Sequence determinants of predicted nanobody binding to a thioredoxin family protein from Fulvivirga

The target was a thioredoxin family protein from the bacterium Fulvivirga, possibly a single domain of it. Proteins of this family typically carry a redox-active pair of cysteines in a CxxC motif, here C58 to C61.

Target sequence: MKTLKNFSLVFILGLWAHIGCAQDQEEVKWHTNFNEALTEAKAEHKPILISFAGSDWCKPCIKLSKEVFDDSKFKDYAKENLVLMLADFPRLRKNQPDKDQIKANEALAAKYNKAGSFPLVVLIDSDEHVITQTGYQAGGSDNFISFLEKATEK

The site considered here lay beside that motif. Its greasy part was formed by W57, F89, L92 and F118 of the target, with G116 close by. Around this patch the surface was largely basic, with R91, R93 and K114, although E106 supplied a negative charge. The loop from N113 to K114 and the nearby A109 also offered backbone groups for hydrogen bonding.

The binder was a nanobody of 122 residues, numbered sequentially along the chain shown rather than by an antibody scheme.

Starting nanobody sequence: QVQLQESGGGLVQPGGSLTLSCAASGYTDDILTMGWFRQAPGKENEGVAAINLILGRTTYADSVKGRFTISRDNAKDTVYLRMNSLKPEDTAIYYCASARFPGIDFDEFDYWGQGTQVTVSS

A model of the two together, with the target as the first chain:
């Protein structure tokens, strides 16, 4: 006689696999090519969020990423409402992008980050007009999303 | 520790040119701005030029604007000061300096090199 004990073990293994799916949220796309970001923004009728960051030296930039950009609430909001553009300015020799990427990021900063502030987040429309900008904000993704929603009220 | 090594100083005639180099070594990862200062005999130290290593933005003292050009190469942790149309009043010890903030004002520089002499005379 085969007993129901084998069926119970399969159940436990099934629950274990479900626990392993806690990390199934897909990453959002951060563009590094502005023309590609702009093409997507026009096609989807979305604003572009440009993040000016120093990924290997700027502590408030890293904090902004941890508290907002990596948070699932912000990722869900961004998928529906934004095209994301990263302009990173690393310091370390090993983290330097190719020189065309450096020039492209410097050109974006010359246009949208004239003061040279880090972090700086600039929200532009698909016609490249500035809607708003901000530095680091406390209060996590809820506060940051509220700021963006207020800035995009029509 | 950060170490800054200047080179390229020397004697030059009025109207001549020199290029100074400053190589940074040691713990350079958090250097965000580099600059050149100078001290002429009997005068206070003054800022000459500064460059933000992140954005490549520059500032110059009025006395050198249009004649001097600062540039950087982050792949080599080096900045350069190209000095054209040199005048006797440019005679000074030139110091390289570095800062851990991205500003290009001549304030709050942390580390200094030993200096290199530039002499402009006939």
């Amino acid at each position: 006689m085969k007993t129901l004990k084998n069926f119970s073990l399969v159940f436990i293994l099934g629950l274990w696999a479900h626990i392993g799916c806690a990390q199934d949220q897909e990453e959002v796309k951060w563009h590094t090519n502005f023309n590609e970001a702009l093409t997507e923004a026009k096609a989807e009728h979305k604003p572009i969020l440009i993040s000016f960051a120093g990924s290997d030296w700027c502590k408030p930039c890293i904090k902004l990423s941890k508290e907002v950009f990596d948070d699932s609430k912000f990722k869900d909001y961004a998928k529906e409402n934004l095209v994301l553009m990263l302009a990173d300015f690393p310091r370390l020799r090993k983290n330097q992008p190719d020189k065309d990427q450096i020039k492209a990021n410097e050109a974006l900063a010359a246009k949208y980050n004239k003061a040279g502030s880090f972090p700086l987040v600039v929200l532009i429309d698909s016609d490249e007009h500035v809607i708003t900008q901000t530095g680091y904000q406390a209060g996590g993704s809820d506060n940051f999303i509220s700021f963006l929603e207020k800035a995009t009220e029509k | 520790q950060v170490q800054l090594q200047e080179s390229g100083g020397g004697l030059v005639q009025p109207g001549g040119s020199l290029t100074l180099s400053c190589a940074a070594s040691g713990y350079t990862d958090d250097i965000l701005t580099m600059g050149w200062f100078r001290q002429a005999p009997g005068k206070e130290n003054e800022g000459v030029a500064a460059i933000n290593l992140i954005l490549g933005r520059t500032t110059y003292a009025d006395s050198v604007k249009g004649r001097f050009t600062i540039s950087r190469d982050n792949a080599k942790d080096t900045v350069y000061l190209r000095m054209n149309s040199l005048k006797p009043e440019d005679t000074a010890i030139y110091y390289c300096a570095s800062a851990r903030f991205p500003g290009i004002d001549f304030d709050e520089f942390d580390y200094w090199g030993q200096g290199t002499q530039v002499t402009v005379s006939s």

In the starting model, I54 and L55 of CDR2 filled the greasy patch, and R57 hydrogen-bonded to the backbone of target residues A109, N113 and K114. In CDR1, the backbones of T28 and I31 hydrogen-bonded to target R91, while D29 lay against L92 and L32 against R91. Framework residues R72 and D77 formed salt bridges with E106 and with R91 and R93, respectively, and N74 rested on Q96.

All structures and binding effects were computed with a model, not measured, and whether any of these nanobodies binds in reality is unknown. Each mutant was compared with the parent sequence, meaning the best design up to that point, and replaced it only when predicted to bind better.

1. The first mutant was I31D/I54W, in CDR1 and CDR2. Its effect on the target was a probable impairment, so the starting design remained the parent sequence. In the parent, the backbone of I31 hydrogen-bonded to target R91, and the I54 side chain was buried among W57, F89, R91 and F118. The model gave no dependable placement for the mutant, so its own contacts cannot be described. Tryptophan is much bulkier than isoleucine and may not have fitted the space I54 occupied, but the two replacements were made together and neither can be held responsible alone.

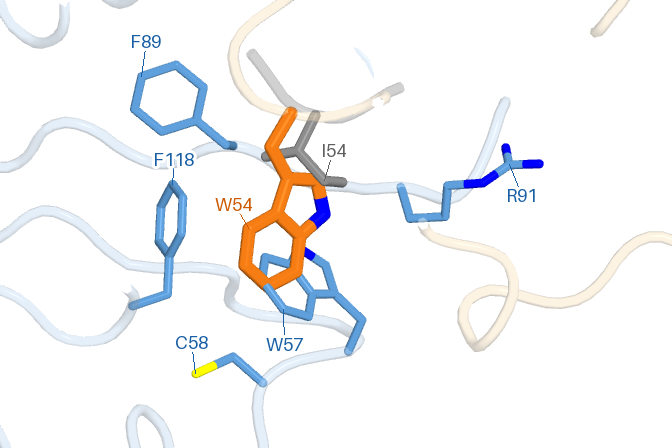
Close-up of I54W from the I31D/I54W mutant, laid onto the earlier design's pose, with the old side chain in gray, the new one in orange and target residues W57, C58, F89, R91 and F118 in blue. Throughout, dashed lines are the polar contacts of just the one model drawn; the text goes by what most predictions agree on, which may be fewer bonds.

2. The second mutant was T28W, at the start of CDR1. Binding was predicted to be flat against the parent sequence, which was retained. The backbone hydrogen bond from position 28 to target R91 persisted, and the indole added contact with the same arginine, as a flat aromatic ring beside a cation plausibly would. Elsewhere, D29 lost its contact with L92, and D77 lost its salt bridge with R91. These losses may have offset the gain.

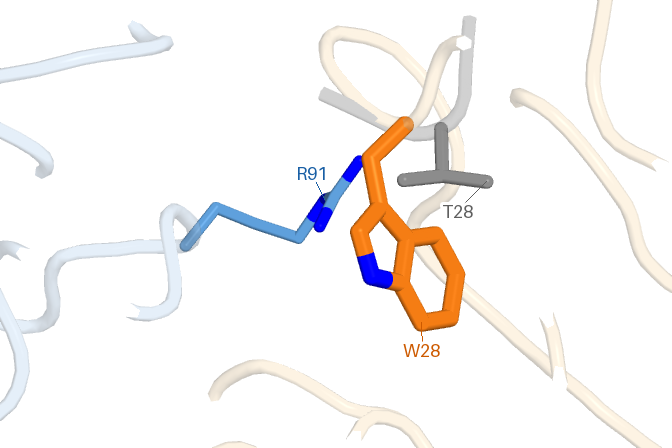
Close-up of T28W with target residue R91.

3. The third mutant was R100D/G103F, both in CDR3. The bottom line was poorer predicted binding, and the parent sequence stood. Neither R100 nor G103 had a steady contact with the target beforehand, and the mutant could not be positioned with confidence. The contacts therefore do not explain the loss. The pair reversed a charge and introduced a large aromatic group into a loop, and their separate effects remain unknown.

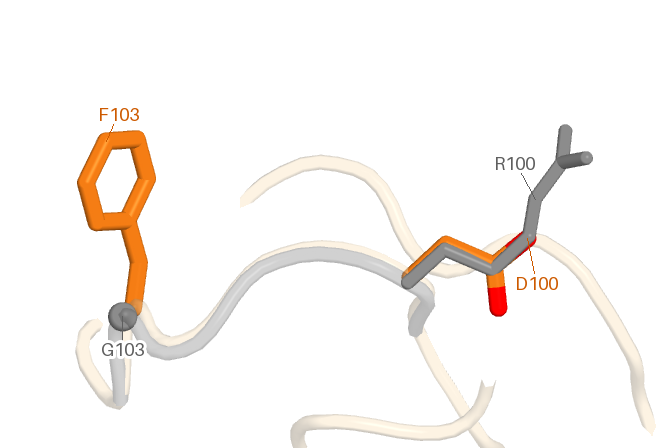
Close-up of R100D/G103F, laid onto the earlier design's pose, with no target residue close enough to be drawn.

4. The fourth mutant was D29Y, in CDR1. As modelled, it appeared to leave binding to the target unaffected, and the parent sequence was kept. D29 had rested against target L92. The tyrosine instead made only marginal contact with D56, W57 and R91. A larger aromatic side chain was thus available near a tryptophan but, in this background, was hardly engaged, which is consistent with the absence of a predicted gain.

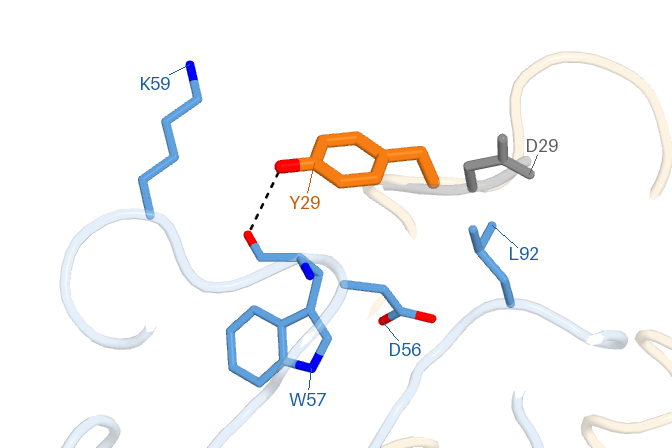
Close-up of D29Y with target residues D56, W57, K59 and L92.

5. The fifth mutant was L55I, in CDR2. Of the two, the parent sequence was predicted to be the better binder, and it was retained. L55 sat against F89, G116 and F118 of the target. No trustworthy arrangement was obtained for the isoleucine. Since leucine and isoleucine are equally large and similarly greasy, the difference probably lay in shape: isoleucine branches nearer the backbone and may have filled this pocket less well.

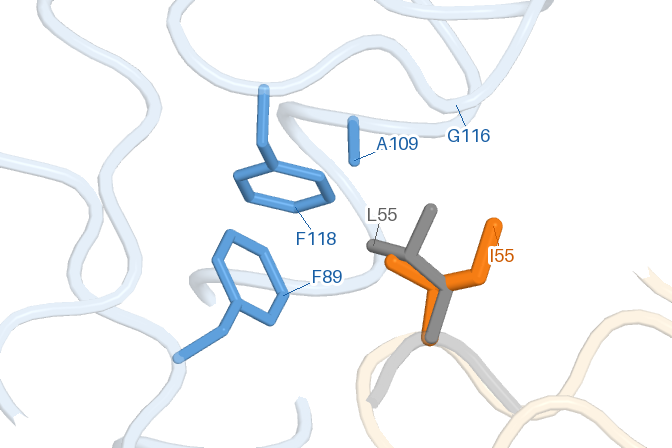
Close-up of L55I, laid onto the earlier design's pose, with target residues F89, A109, G116 and F118.

6. The sixth mutant was T28M/I31N, both in CDR1. The pair was predicted to raise affinity, and it became the new parent sequence. T28 had contributed a backbone hydrogen bond to target R91. M28 no longer made it, but laid its side chain against that arginine. N31 kept the backbone hydrogen bond of I31 to R91 and added one through its side chain, while D29 lost its contact with L92. The longer methionine and the polar asparagine may both have suited R91, which has a long aliphatic stem and a charged end. This mutant alone does not show which replacement mattered.

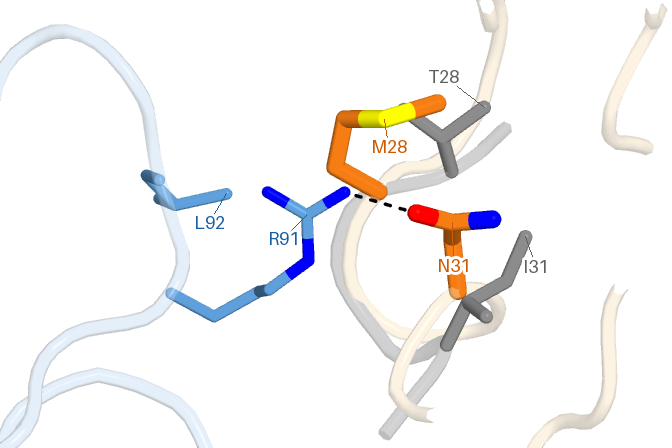
Close-up of T28M/I31N with target residues R91 and L92.

7. The seventh mutant was N31E/L53F, spanning CDR1 and CDR2. Its effect on the target was a probable and severe impairment, and the T28M/I31N parent was kept. N31 had held R91 through both backbone and side chain, whereas L53 had only grazed the same residue. The model did not settle on a reliable pose for the mutant. An acidic side chain near an arginine might have been expected to help, so simple charge pairing does not account for the result, and the two replacements cannot be separated here.

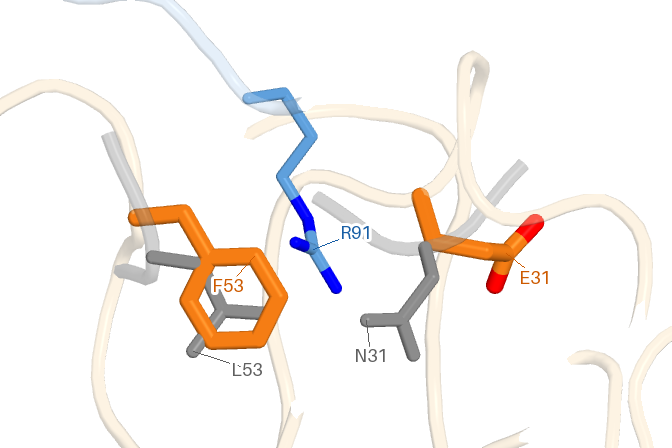
Close-up of N31E/L53F, laid onto the earlier design's pose, with target residue R91.

8. The eighth mutant was L53W, in CDR2. Binding was predicted to fall far below that of the parent sequence, which was left unchanged. L53 had made only slight contact with target R91, so there was little interaction to lose. No secure placement of the tryptophan emerged. Its bulk may have been poorly tolerated at this position, although the contacts do not demonstrate this.

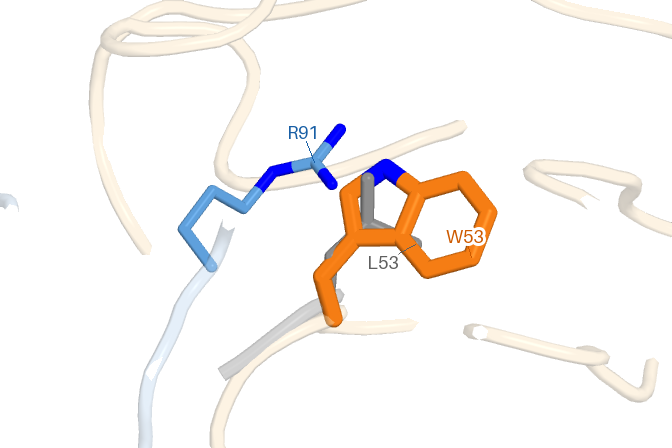
Close-up of L53W with target residue R91.

9. The ninth mutant was P102L, in CDR3. The bottom line was improved predicted binding, and the leucine was carried forward with M28 and N31. P102 had only brushed target W57, whereas L102 lay firmly against it. Leucine is a larger and more flexible greasy side chain than proline, and the gain probably reflected better coverage of the exposed tryptophan. As the only replacement in this mutant, P102L can be credited with the predicted improvement.

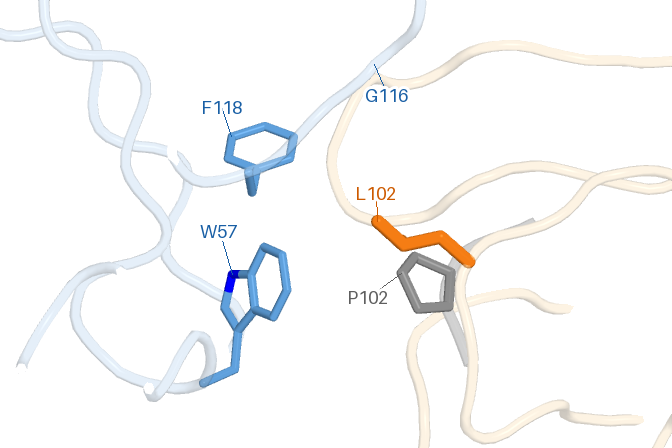
Close-up of P102L with target residues W57, G116 and F118.

10. The tenth mutant was L32G, in CDR1. As modelled, it appeared to impair binding to the target severely, and the parent sequence was retained. L32 had been in contact with W57 and R91. Glycine has no side chain with which to replace those contacts, and it also tends to make a loop more flexible; either effect could have contributed. The mutant's pose was too uncertain to show what took the place of leucine.

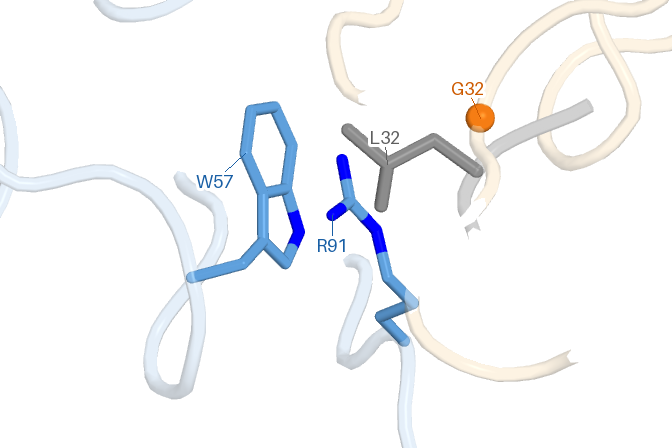
Close-up of L32G with target residues W57 and R91.

11. The eleventh mutant was N31I, which restored the original CDR1 residue in the improved background. Of the two, neither the parent sequence nor the mutant was predicted to be the better binder, and N31 was kept. In this parent, N31 contacted R91 only through its backbone, and I31 preserved that hydrogen bond. D77 also gained contact with R93. Because the interaction came from the backbone, the side chain probably mattered little here, which hints that M28 contributed much of the earlier gain without proving it.

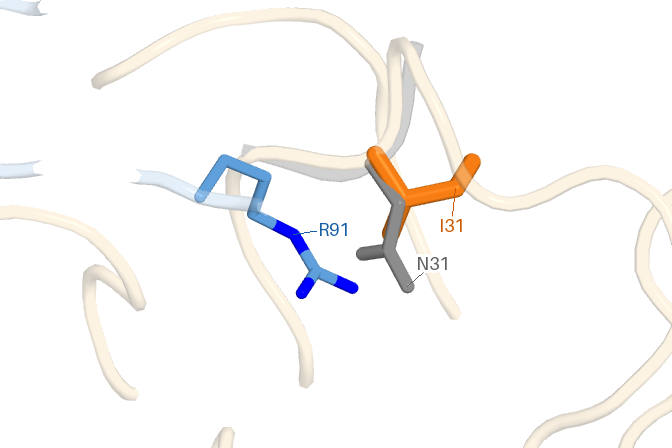
Close-up of N31I with target residue R91.

12. The twelfth mutant was L55P, in CDR2. It was predicted to lower affinity by a wide margin, and the parent sequence was unchanged. L55 again sat against F89, G116 and F118. The proline variant had no dependable pose. Proline is smaller than leucine and restrains the backbone, so it probably both filled the greasy pocket less well and disturbed the loop.

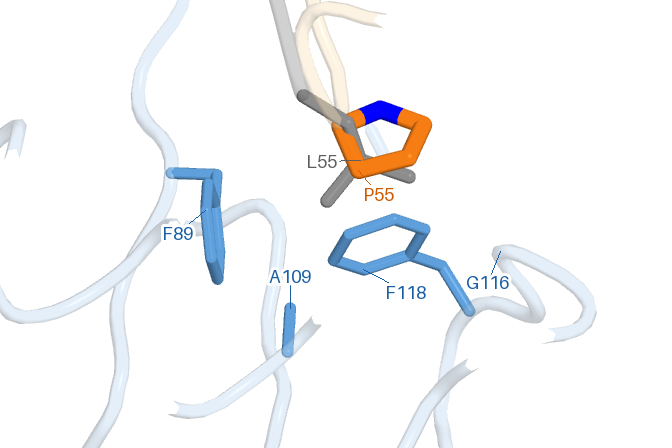
Close-up of L55P, laid onto the earlier design's pose, with target residues F89, A109, G116 and F118.

13. The thirteenth mutant was L53H/R57S, both in CDR2. Its effect on the target was a probable impairment, and a large one, so neither replacement was adopted. L53 lay against target R91 in this parent, and the R57 side chain hydrogen-bonded to the backbone of A109, N113 and K114. Serine is too short to be expected to span the same three partners, which may explain part of the loss. The share due to L53H is unknown, and the mutant's own contacts could not be assigned.

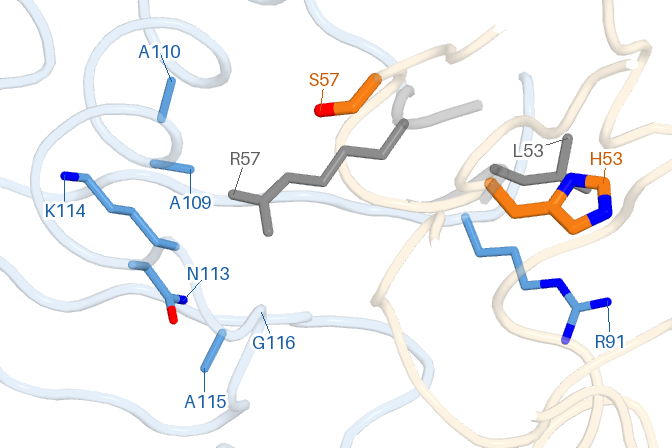
Close-up of L53H/R57S with target residues R91, A109, A110, N113, K114, A115 and G116.

14. The fourteenth mutant was D29Y, the replacement examined earlier, now made alongside M28, N31 and L102. Binding was predicted to be up against the parent sequence, and Y29 was carried forward. D29 had made only light contact with D56 and L92. Y29 hydrogen-bonded to the backbone of D56 and lay against D56, W57 and L92, although L53 lost its contact with R91. Tyrosine combines an aromatic ring with a polar hydroxyl, which suited this mixed surface. The same residue had been neutral in the starting background, so its benefit appeared to depend on the surrounding sequence; which earlier replacement made the difference was not tested.

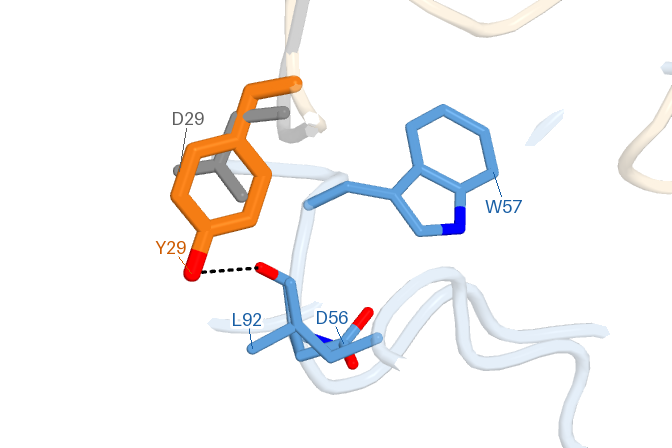
Close-up of D29Y with target residues D56, W57 and L92.

15. The fifteenth mutant was N31T/L102D, in CDR1 and CDR3. The bottom line was much poorer predicted binding, and the parent sequence was retained. N31 had supplied its backbone hydrogen bond to R91, and L102 had covered W57. No reliable pose was found for the mutant. A charged aspartate is a poor substitute for a greasy leucine against tryptophan, so L102D offers a plausible reason, but N31T was changed at the same time and its part cannot be excluded.

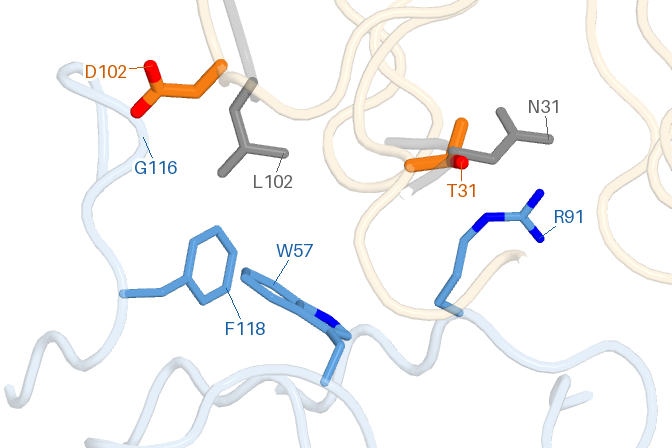
Close-up of N31T/L102D, laid onto the earlier design's pose, with target residues W57, R91, G116 and F118.

16. The sixteenth mutant was L53F, in CDR2. As modelled, it appeared to impair binding to the target, and L53 was kept. The leucine had only skimmed R91, whereas the phenylalanine made fuller contact with it. The added contact therefore does not explain the predicted loss; a cost elsewhere in the loop is possible but was not visible in the contacts.

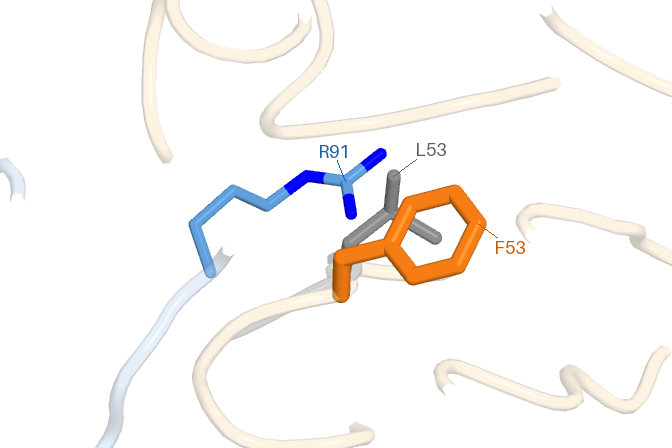
Close-up of L53F with target residue R91.

The best design overall was therefore the one carrying T28M, D29Y, I31N and P102L. It was predicted to bind far better than the starting nanobody, with moderate confidence in its modelled interface.

Final nanobody sequence: QVQLQESGGGLVQPGGSLTLSCAASGYMYDNLTMGWFRQAPGKENEGVAAINLILGRTTYADSVKGRFTISRDNAKDTVYLRMNSLKPEDTAIYYCASARFLGIDFDEFDYWGQGTQVTVSS

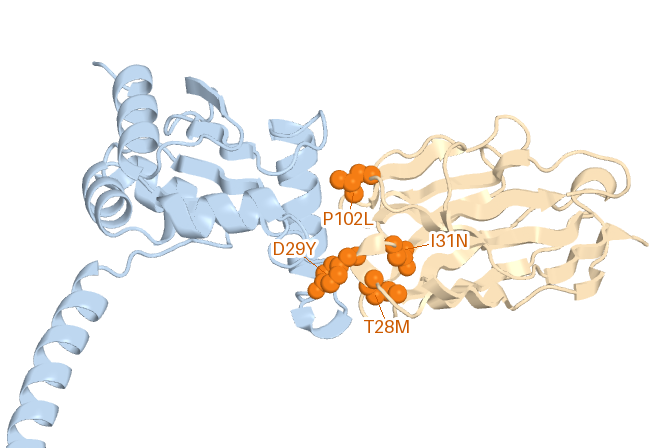
The whole final complex, with the target in pale blue, the binder in pale orange and the side chains that differ from the start shown as orange spheres.

Taken together, the predictions favored a binder that covered the greasy patch around W57, F89, L92 and F118 while engaging the charged and polar groups at its edge. In CDR2, leucine was favored at position 55, where both isoleucine and proline were predicted to be worse. I54 filled the center of the patch and is best kept, although its only replacement, tryptophan, was tested together with I31D. R57 reached the backbone of A109, N113 and K114, and a long side chain capable of hydrogen bonding appeared suitable there, with the reservation that R57S was tested only alongside L53H.

At position 53, leucine was preferred despite its modest contacts. Tryptophan and phenylalanine were each predicted to be worse on their own, and histidine fared badly in a pair. Additional contact with R91 was thus no guarantee of a gain.

In CDR1, a greasy side chain at position 32 was favored over glycine. Tyrosine at position 29 was useful once the other replacements were present, but not before. Methionine at position 28 was part of a favorable pair, whereas tryptophan there was neutral in the starting background. At position 31, asparagine and isoleucine were predicted to be equivalent in the improved background, consistent with a role played mainly by the backbone; aspartate, glutamate and threonine appeared only in unfavorable pairs, so their individual effects remain open.

In CDR3, leucine at position 102 was favored for covering W57, and an acidic residue there is probably best avoided. R100 and G103 made no steady contact, yet changing both was predicted to be harmful, so they are better left alone. The framework residues R72, N74, A75 and D77 were never varied. In the final model they met E106, Q96, R93 and R91, with salt bridges from R72 to E106 and from D77 to both arginines, and preserving them is a reasonable precaution rather than a tested rule.